The surface this binder covers, on an N-acetyltransferase domain-containing protein, is made of one helix, a few strand residues and the loops around them. It mixes charged side chains, amides and aromatic rings.

The target's sequence is: MTLRPGKASDLPAVLALLDGAVDWLTAQGRPGQWGTRHFTDRPRTVEQVEGYFAKGEPWVAELDGSIVGSMTLTDGPGPYLDPAPEPERYLHFLVSDRRLAGHGIGAALVAHAVAEARRAGVGLLRVDCYAGDDGRLVDYYVSCGFRRTERFDQNGWPGQVLAIRPDDAGRA

Our starting design, a minibinder of 64 residues, is: MTEENKAYLMYLAGIHFGKFFSDEQYDFFDKLYDIAEERYKKNGGTITEEEKEKIFEELKRLEQ

Predicted complex (target, then binder):
Amino acid sequence: MTLRPGKASDLPAVLALLDGAVDWLTAQGRPGQWGTRHFTDRPRTVEQVEGYFAKGEPWVAELDGSIVGSMTLTDGPGPYLDPAPEPERYLHFLVSDRRLAGHGIGAALVAHAVAEARRAGVGLLRVDCYAGDDGRLVDYYVSCGFRRTERFDQNGWPGQVLAIRPDDAGRA
Amino acid sequence: MTEENKAYLMYLAGIHFGKFFSDEQYDFFDKLYDIAEERYKKNGGTITEEEKEKIFEELKRLEQ
Repeated sequence: MTLRPGKASDLPAVLALLDGAVDWLTAQGRPGQWGTRHFTDRPRTVEQVEGYFAKGEPWVAELDGSIVGSMTLTDGPGPYLDPAPEPERYLHFLVSDRRLAGHGIGAALVAHAVAEARRAGVGLLRVDCYAGDDGRLVDYYVSCGFRRTERFDQNGWPGQVLAIRPDDAGRA
Repeated sequence: MTEENKAYLMYLAGIHFGKFFSDEQYDFFDKLYDIAEERYKKNGGTITEEEKEKIFEELKRLEQ
């Protein structure tokens, strides 16, 4: 498995991973995180993904010639949250091929995000995620070394911000 | 609609709806986008600063 900078031609594959994640969540009875309709059936959501990919620092995971995971790093959260009072990196749209659960793709992408924050000389990496479904996604990021910070609400969508100090995580 | 005006409307939506993940949030924004596009046509293919404020206030009103 190889991590590399993403490029515009990777977007169809990345969107397919996001659609697959929606199908997986739907099969789990978890429609609250990302709805039930595919990203590719929601043009405005596709525009949002494309915007982050184009303006941020996208990364993809490749295995056997296929894109099996992705995430995008930026300098702060989306406009629905305040930036940190210090320089930061921010993780967006972490997704992996759900058919390859247990291959450590998500963990590798998160570890890479931490390493990129350290390389950039930044002492803070943050992410936000859906806080519903009994905190399952929040617990995932905690298992990666993040700590909970503020909660937020987007019109009934409960969210949790989480933070990690790259120097602390990178020494483990 | 121009790319600049689309970007501005997407920015406003991001403030109110985050990343458009729920079905309900998406349907709400898609409807508001139609309203903004109709006003754009009525204004001769431009969106003025005054019209941007009206769209923002309409977005806030419909969220209630």

Every structure and every effect on binding here is computed, not measured. Each step makes one or two swaps in the best design so far. We begin from a design with no reliable predicted position on the target, so we cannot say what any of its residues touch.

Is predicted binding gained or reduced with H16E, in the binder's first helix? Neither; it is about the same. The glutamate hydrogen-bonds to target Y52, but with no clear benefit, so we keep the histidine.

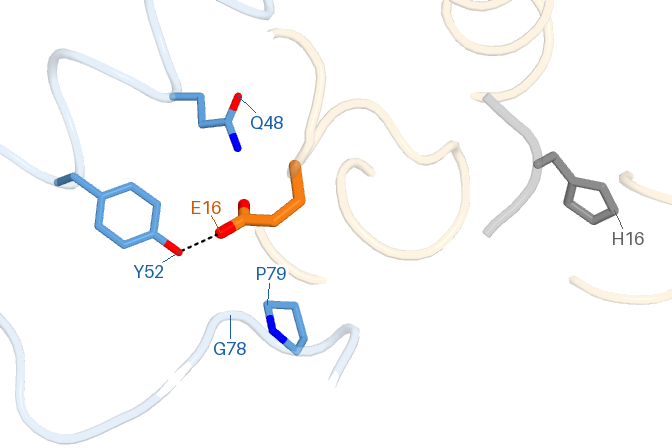
H16E near target Q48, Y52, G78 and P79, with the old binder laid onto the new pose, the old side chain gray, the new one orange and target residues blue. In every panel, a dashed line is a polar contact in that particular model; the text follows the consensus of the predictions, so the two can differ.

In what direction, if any, would M10I, in the same helix, move predicted binding? It stays roughly put. The branched isoleucine rests against target E47, a contact that apparently adds little.

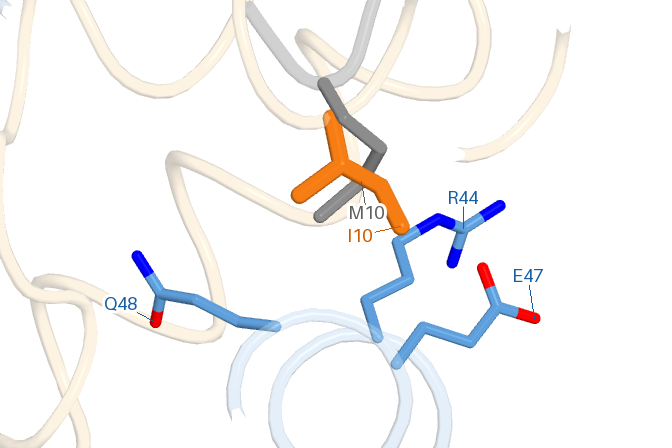
M10I, with target R44, E47 and Q48.

Is the interaction likely to be reinforced by S22W, in the loop between the binder's first two helices? No, it is predicted to be undermined. The binder still has no settled position, so there are no contacts to explain why.

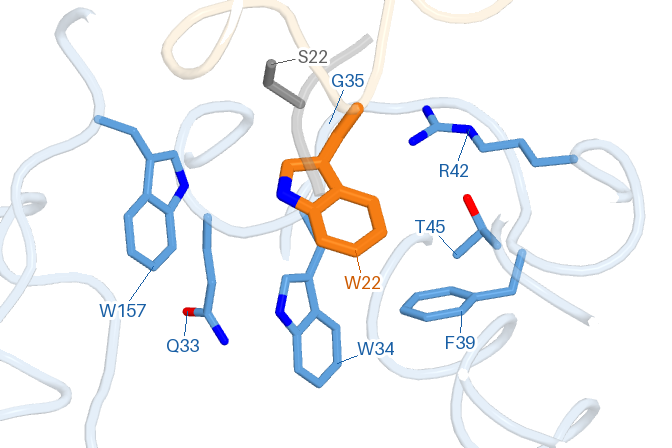
S22W, with target Q33, W34, G35, R42 and W157.

Does H16Q, an amide in place of a ring, hurt binding? No, the prediction is essentially unchanged. The glutamine only grazes target Q154, and like glutamate it offers no evident advantage at this position.

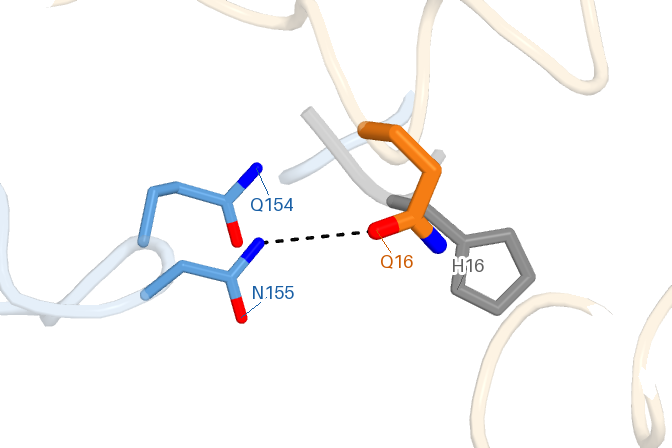
H16Q, with target Q154 and N155.

Is binding gained or reduced when F20Y adds a hydroxyl to a ring in the binder's loop? Neither, as modelled. The tyrosine lies against target W157, a reasonable aromatic pairing that brings no clear improvement.

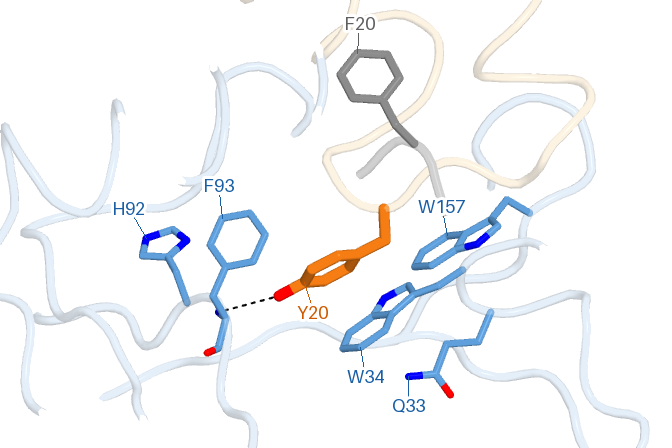
F20Y, with the old binder laid onto the new pose, near target W34, H92, F93 and W157.

Which way, if any, does binding move with F21W in the loop and Q25F in the second helix? Downward, in the prediction. The added aromatic bulk yields no dependable placement, and we cannot tell which swap is responsible.

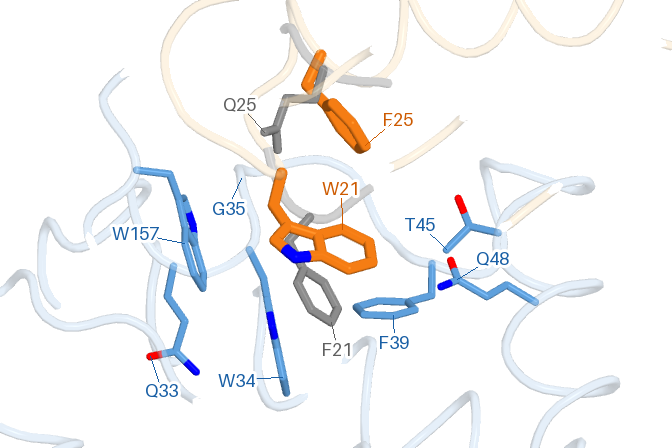
F21W and Q25F, with target W34, F39, T45, Q48 and W157.

Are K19F in the loop and D27Y in the second helix likely to reinforce the interaction? No, together they are expected to undermine it. Both trade a charge for a ring, but the binder's position remains uncertain, and so does the cause.

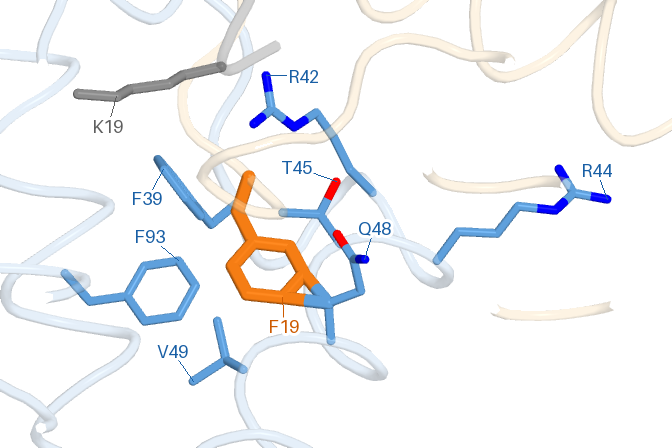
K19F, with the old binder laid onto the new pose, near target F39, R42, T45, Q48 and F93.

Does it hurt to combine K19I with F29V, in the second helix? No, computed binding is essentially unchanged. These branched, oily side chains also leave the binder without a trustworthy fit.

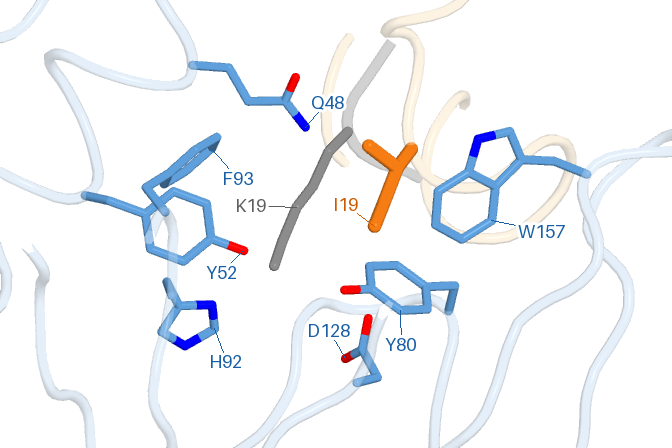
K19I, with target Q48, Y52, Y80, H92 and F93.

Do we gain or lose binding with Q25N, which shortens an amide side chain by one carbon? Neither, by prediction. The asparagine hydrogen-bonds to target N155, which reminds us that a plausible bond need not improve a design.

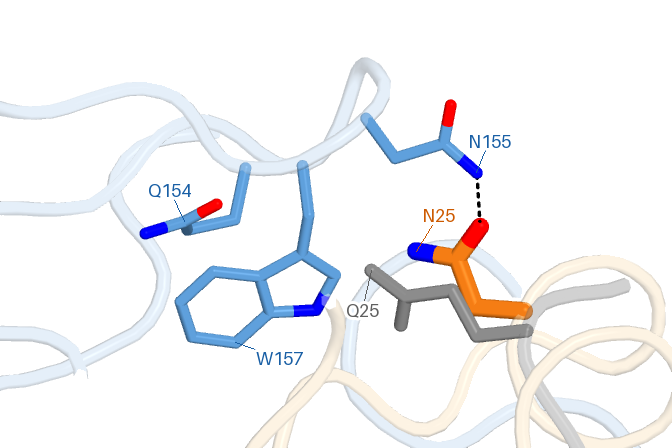
Q25N, with target Q154, N155 and W157.

Where, if anywhere, does binding go when Y26F removes a hydroxyl from the second helix? It is predicted to go down. There is no reliable arrangement to interpret, and the starting sequence is still the best design so far.

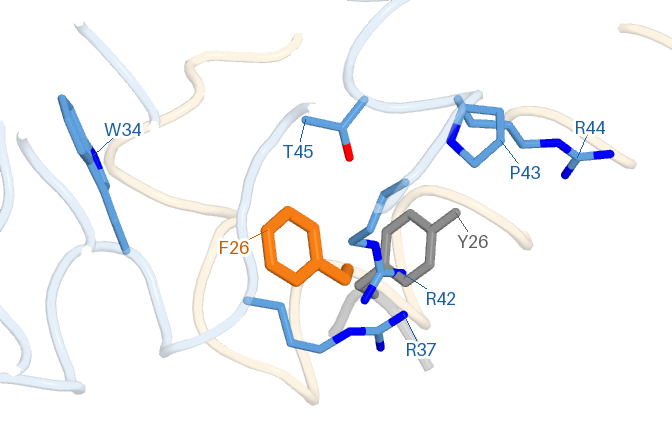
Y26F, with target R42, P43, R44 and T45.

Is the interaction likely to be reinforced by G14E, in the first helix? Yes, and the predicted gain is large. The glutamate hydrogen-bonds to target Q48 and Y52 and nestles against Y52 and P79. Glycine has no side chain to do this, so the new residue probably anchors the binder, and it may steady the helix too. We carry G14E forward.

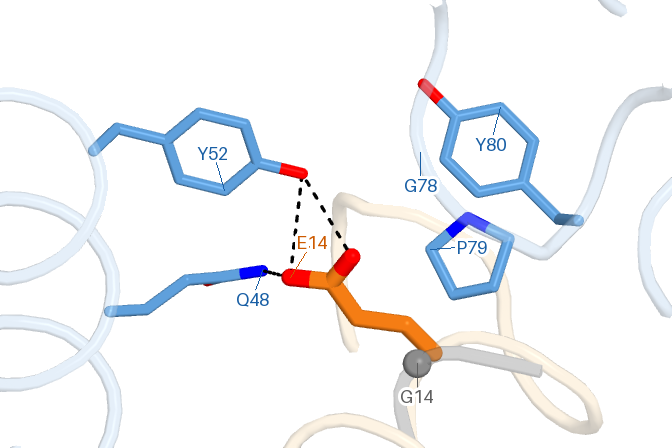
G14E, with target Q48, Y52, G78, P79 and Y80.

Does E14I, replacing that partner of target Q48, Y52 and P79, hurt binding? Yes, predicted binding falls sharply. The binder no longer has a well-defined place on the target. Isoleucine offers bulk but its side chain cannot accept hydrogen bonds, which suggests that glutamate's polar tip matters.

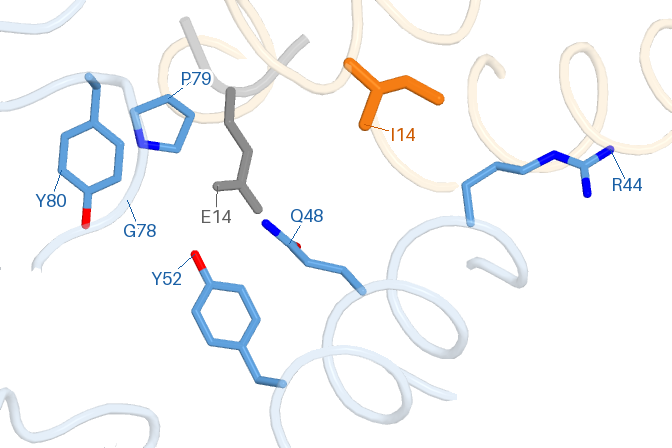
E14I laid onto the earlier design's pose, with target Q48, Y52, P79 and Y80.

Binder F17, at the end of the first helix, only brushes target Q154 and N155. Is binding gained or reduced with F17I? Reduced, as computed. The isoleucine sits against target N155, and binder E14 and K19 pick up contacts with target Y80. However, the hydrogen bonds from binder E14 and the K19 backbone to target Q48 disappear, as does the one from the binder's H16 backbone to target N155. The ring may help position its neighbours, and we keep it.

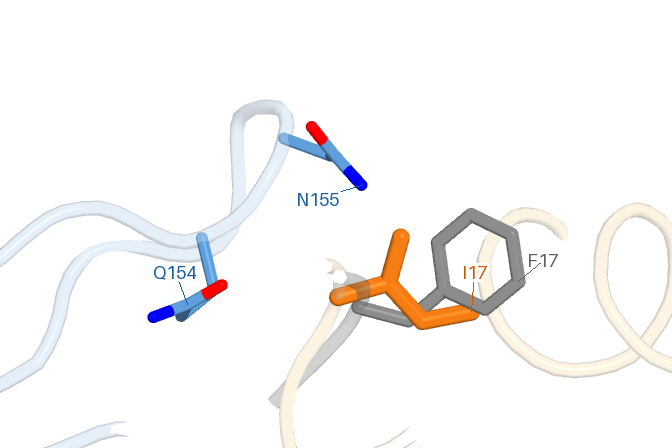
F17I, with target Q154 and N155.

In the second helix, binder Q25 grazes target N155, while binder Y33 leans on target R44 and hydrogen-bonds to E47. In what direction, if any, would Q25T with Y33Q move binding? Downward, the prediction says. The glutamine still meets R44 but lacks the bond to E47, and the threonine makes no lasting contact. Despite new packing along the first helix, the binder's loop loses backbone bonds to target Q154 and Q48 and its contact with W34. These losses may explain the drop, though we cannot assign it to either swap.

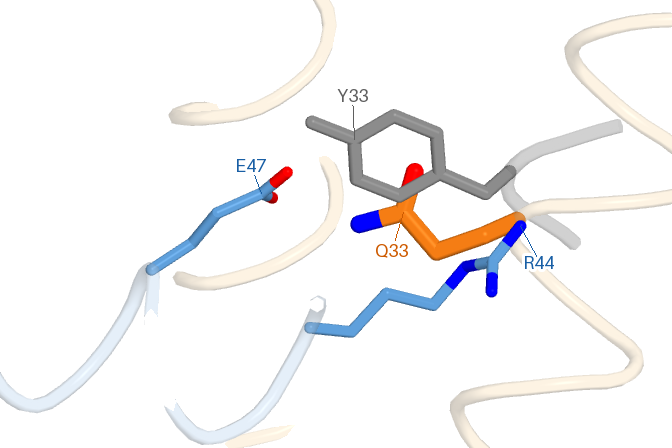
Y33Q, with target R44 and E47.

Binder I15, in the first helix, rests on target P79. Is I15K likely to reinforce the interaction? Yes, it is predicted to. Lysine keeps that contact, presumably through its long carbon stem, and its backbone hydrogen-bonds to target Q154. The backbone of binder H16 also bonds to Q154 as that of G18 lets go, while binder F20 and F21 reach target F93 and T45 respectively. A charged tip may suit a partly exposed site better than isoleucine does. I15K joins G14E in the best design so far.

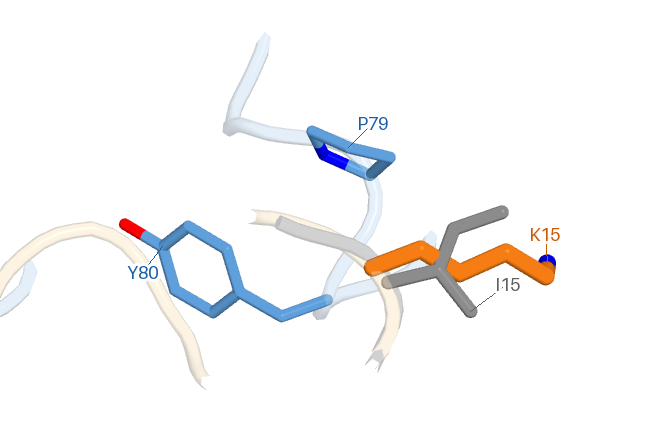
I15K, with target P79 and Y80.

From the second helix, binder F29 presses on target R44, and binder D30 forms a salt bridge with it. Does F29L with D30Q hurt binding? No, the pair is predicted to help. Leucine keeps the packing, while glutamine hardly reaches the arginine. The backbones of binder G18 and S22 gain bonds to target Q154 and R42 respectively, and the contacts just acquired by binder H16, F20 and F21 go. Perhaps the loop sits better, but the contacts do not clearly explain the gain, and neither swap can take the credit alone. We carry both forward.

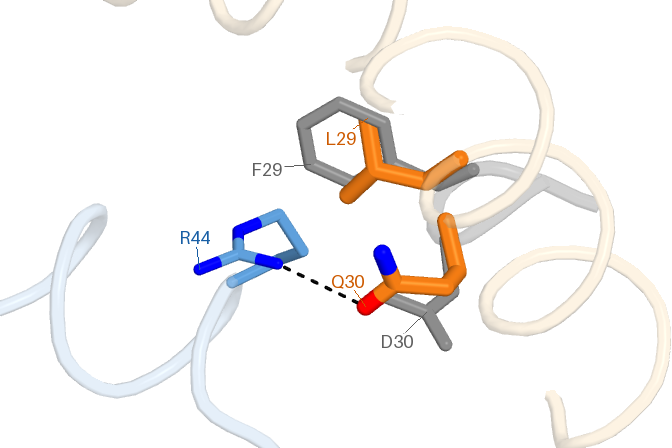
F29L and D30Q, with target R44.

Binder K6, in the first helix, skims target E47. Binder Y26 lies against target R42 and R44 and hydrogen-bonds to the R44 backbone. Is binding gained or reduced with K6R and Y26F? Greatly reduced, in the prediction. The new arginine forms a salt bridge with E47 but comes close to the like charge of R44. Phenylalanine spreads along target R42 through T45 yet cannot bond to the backbone, and binder G18 and S22 lose their backbone bonds too. Since Y26F alone also set the starting design back, the missing hydroxyl is a reasonable suspect, though repulsion may contribute.

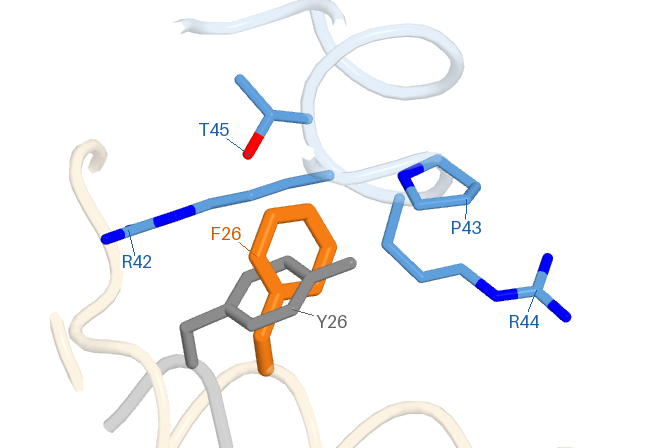
Y26F, with target R42, P43, R44 and T45.

In the loop, binder F21 hydrogen-bonds through its backbone to target R42. In what direction, if any, would F21Y move binding? Steeply downward, as modelled. That bond survives, and binder D23 gains bonds to target T36 and R37 while binder K19 meets target Y52. But binder G18 and S22 lose their backbone bonds to target Q154 and R42. Making room for the hydroxyl may shift the loop unfavorably, so phenylalanine stays.

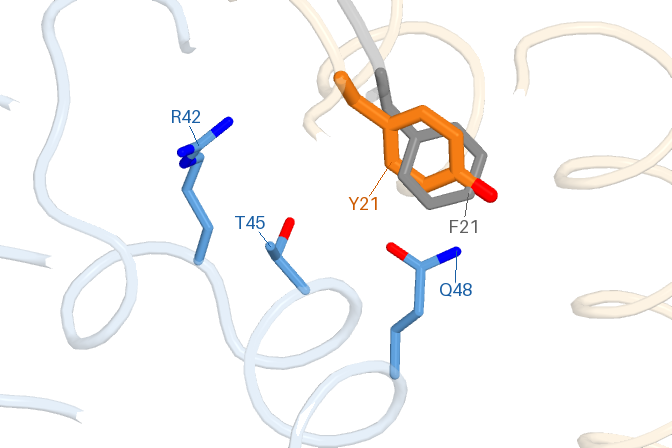
F21Y, with target R42, T45 and Q48.

Binder E14 still bonds to target Q48 and Y52 and lies against Y52 and P79. With the other retained swaps in place, is E14G likely to reinforce the interaction? No, it is predicted to undermine it severely. The binder again lacks a dependable position, so those swaps apparently cannot stand in for the glutamate.

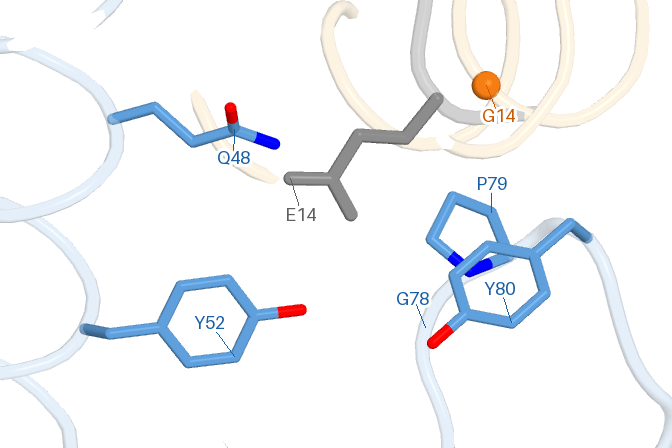
E14G laid onto the earlier design's pose, with target Q48, Y52, G78, P79 and Y80.

The best design overall carries G14E, I15K, F29L and D30Q. It has a confidently modelled interface and is predicted to bind far better than the start.

Its sequence is: MTEENKAYLMYLAEKHFGKFFSDEQYDFLQKLYDIAEERYKKNGGTITEEEKEKIFEELKRLEQ

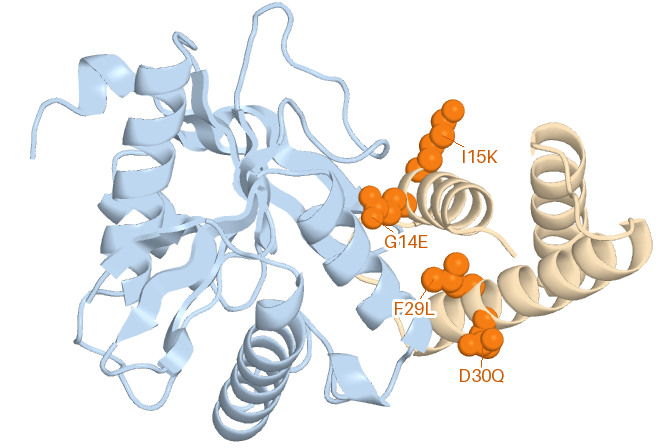
The whole final complex, with the target pale blue, the binder pale orange and the side chains that differ from the start as orange spheres.

So what does this target want from a binder? Above all, the predictions favor glutamate at binder position 14, hydrogen-bonding to target Q48 and Y52. Around it, binder M10 lies against target R44 and Q48, and binder Y11 and K15 cover target P79, with lysine preferred to isoleucine at 15.

They also favor a loop whose backbone can bond to target R42, Q48 and Q154. From that loop, binder K19 reaches target Y80, H92 and F93, and binder F20 settles against target W34, G35 and W157. In the second helix, binder Y26, L29 and Y33 gather around target R44, with tyrosine at 26 supplying a bond to its backbone. Leucine at 29 and glutamine at 30 are favored as a pair, even at the cost of a salt bridge.

On the binder, the predictions argue against glycine or isoleucine at 14, isoleucine at 17, tyrosine at 21, tryptophan at 22 and phenylalanine at 26. Even a single hydroxyl has to be judged by its surroundings: the predictions favor it on the ring at 26 and disfavor it on the ring at 21.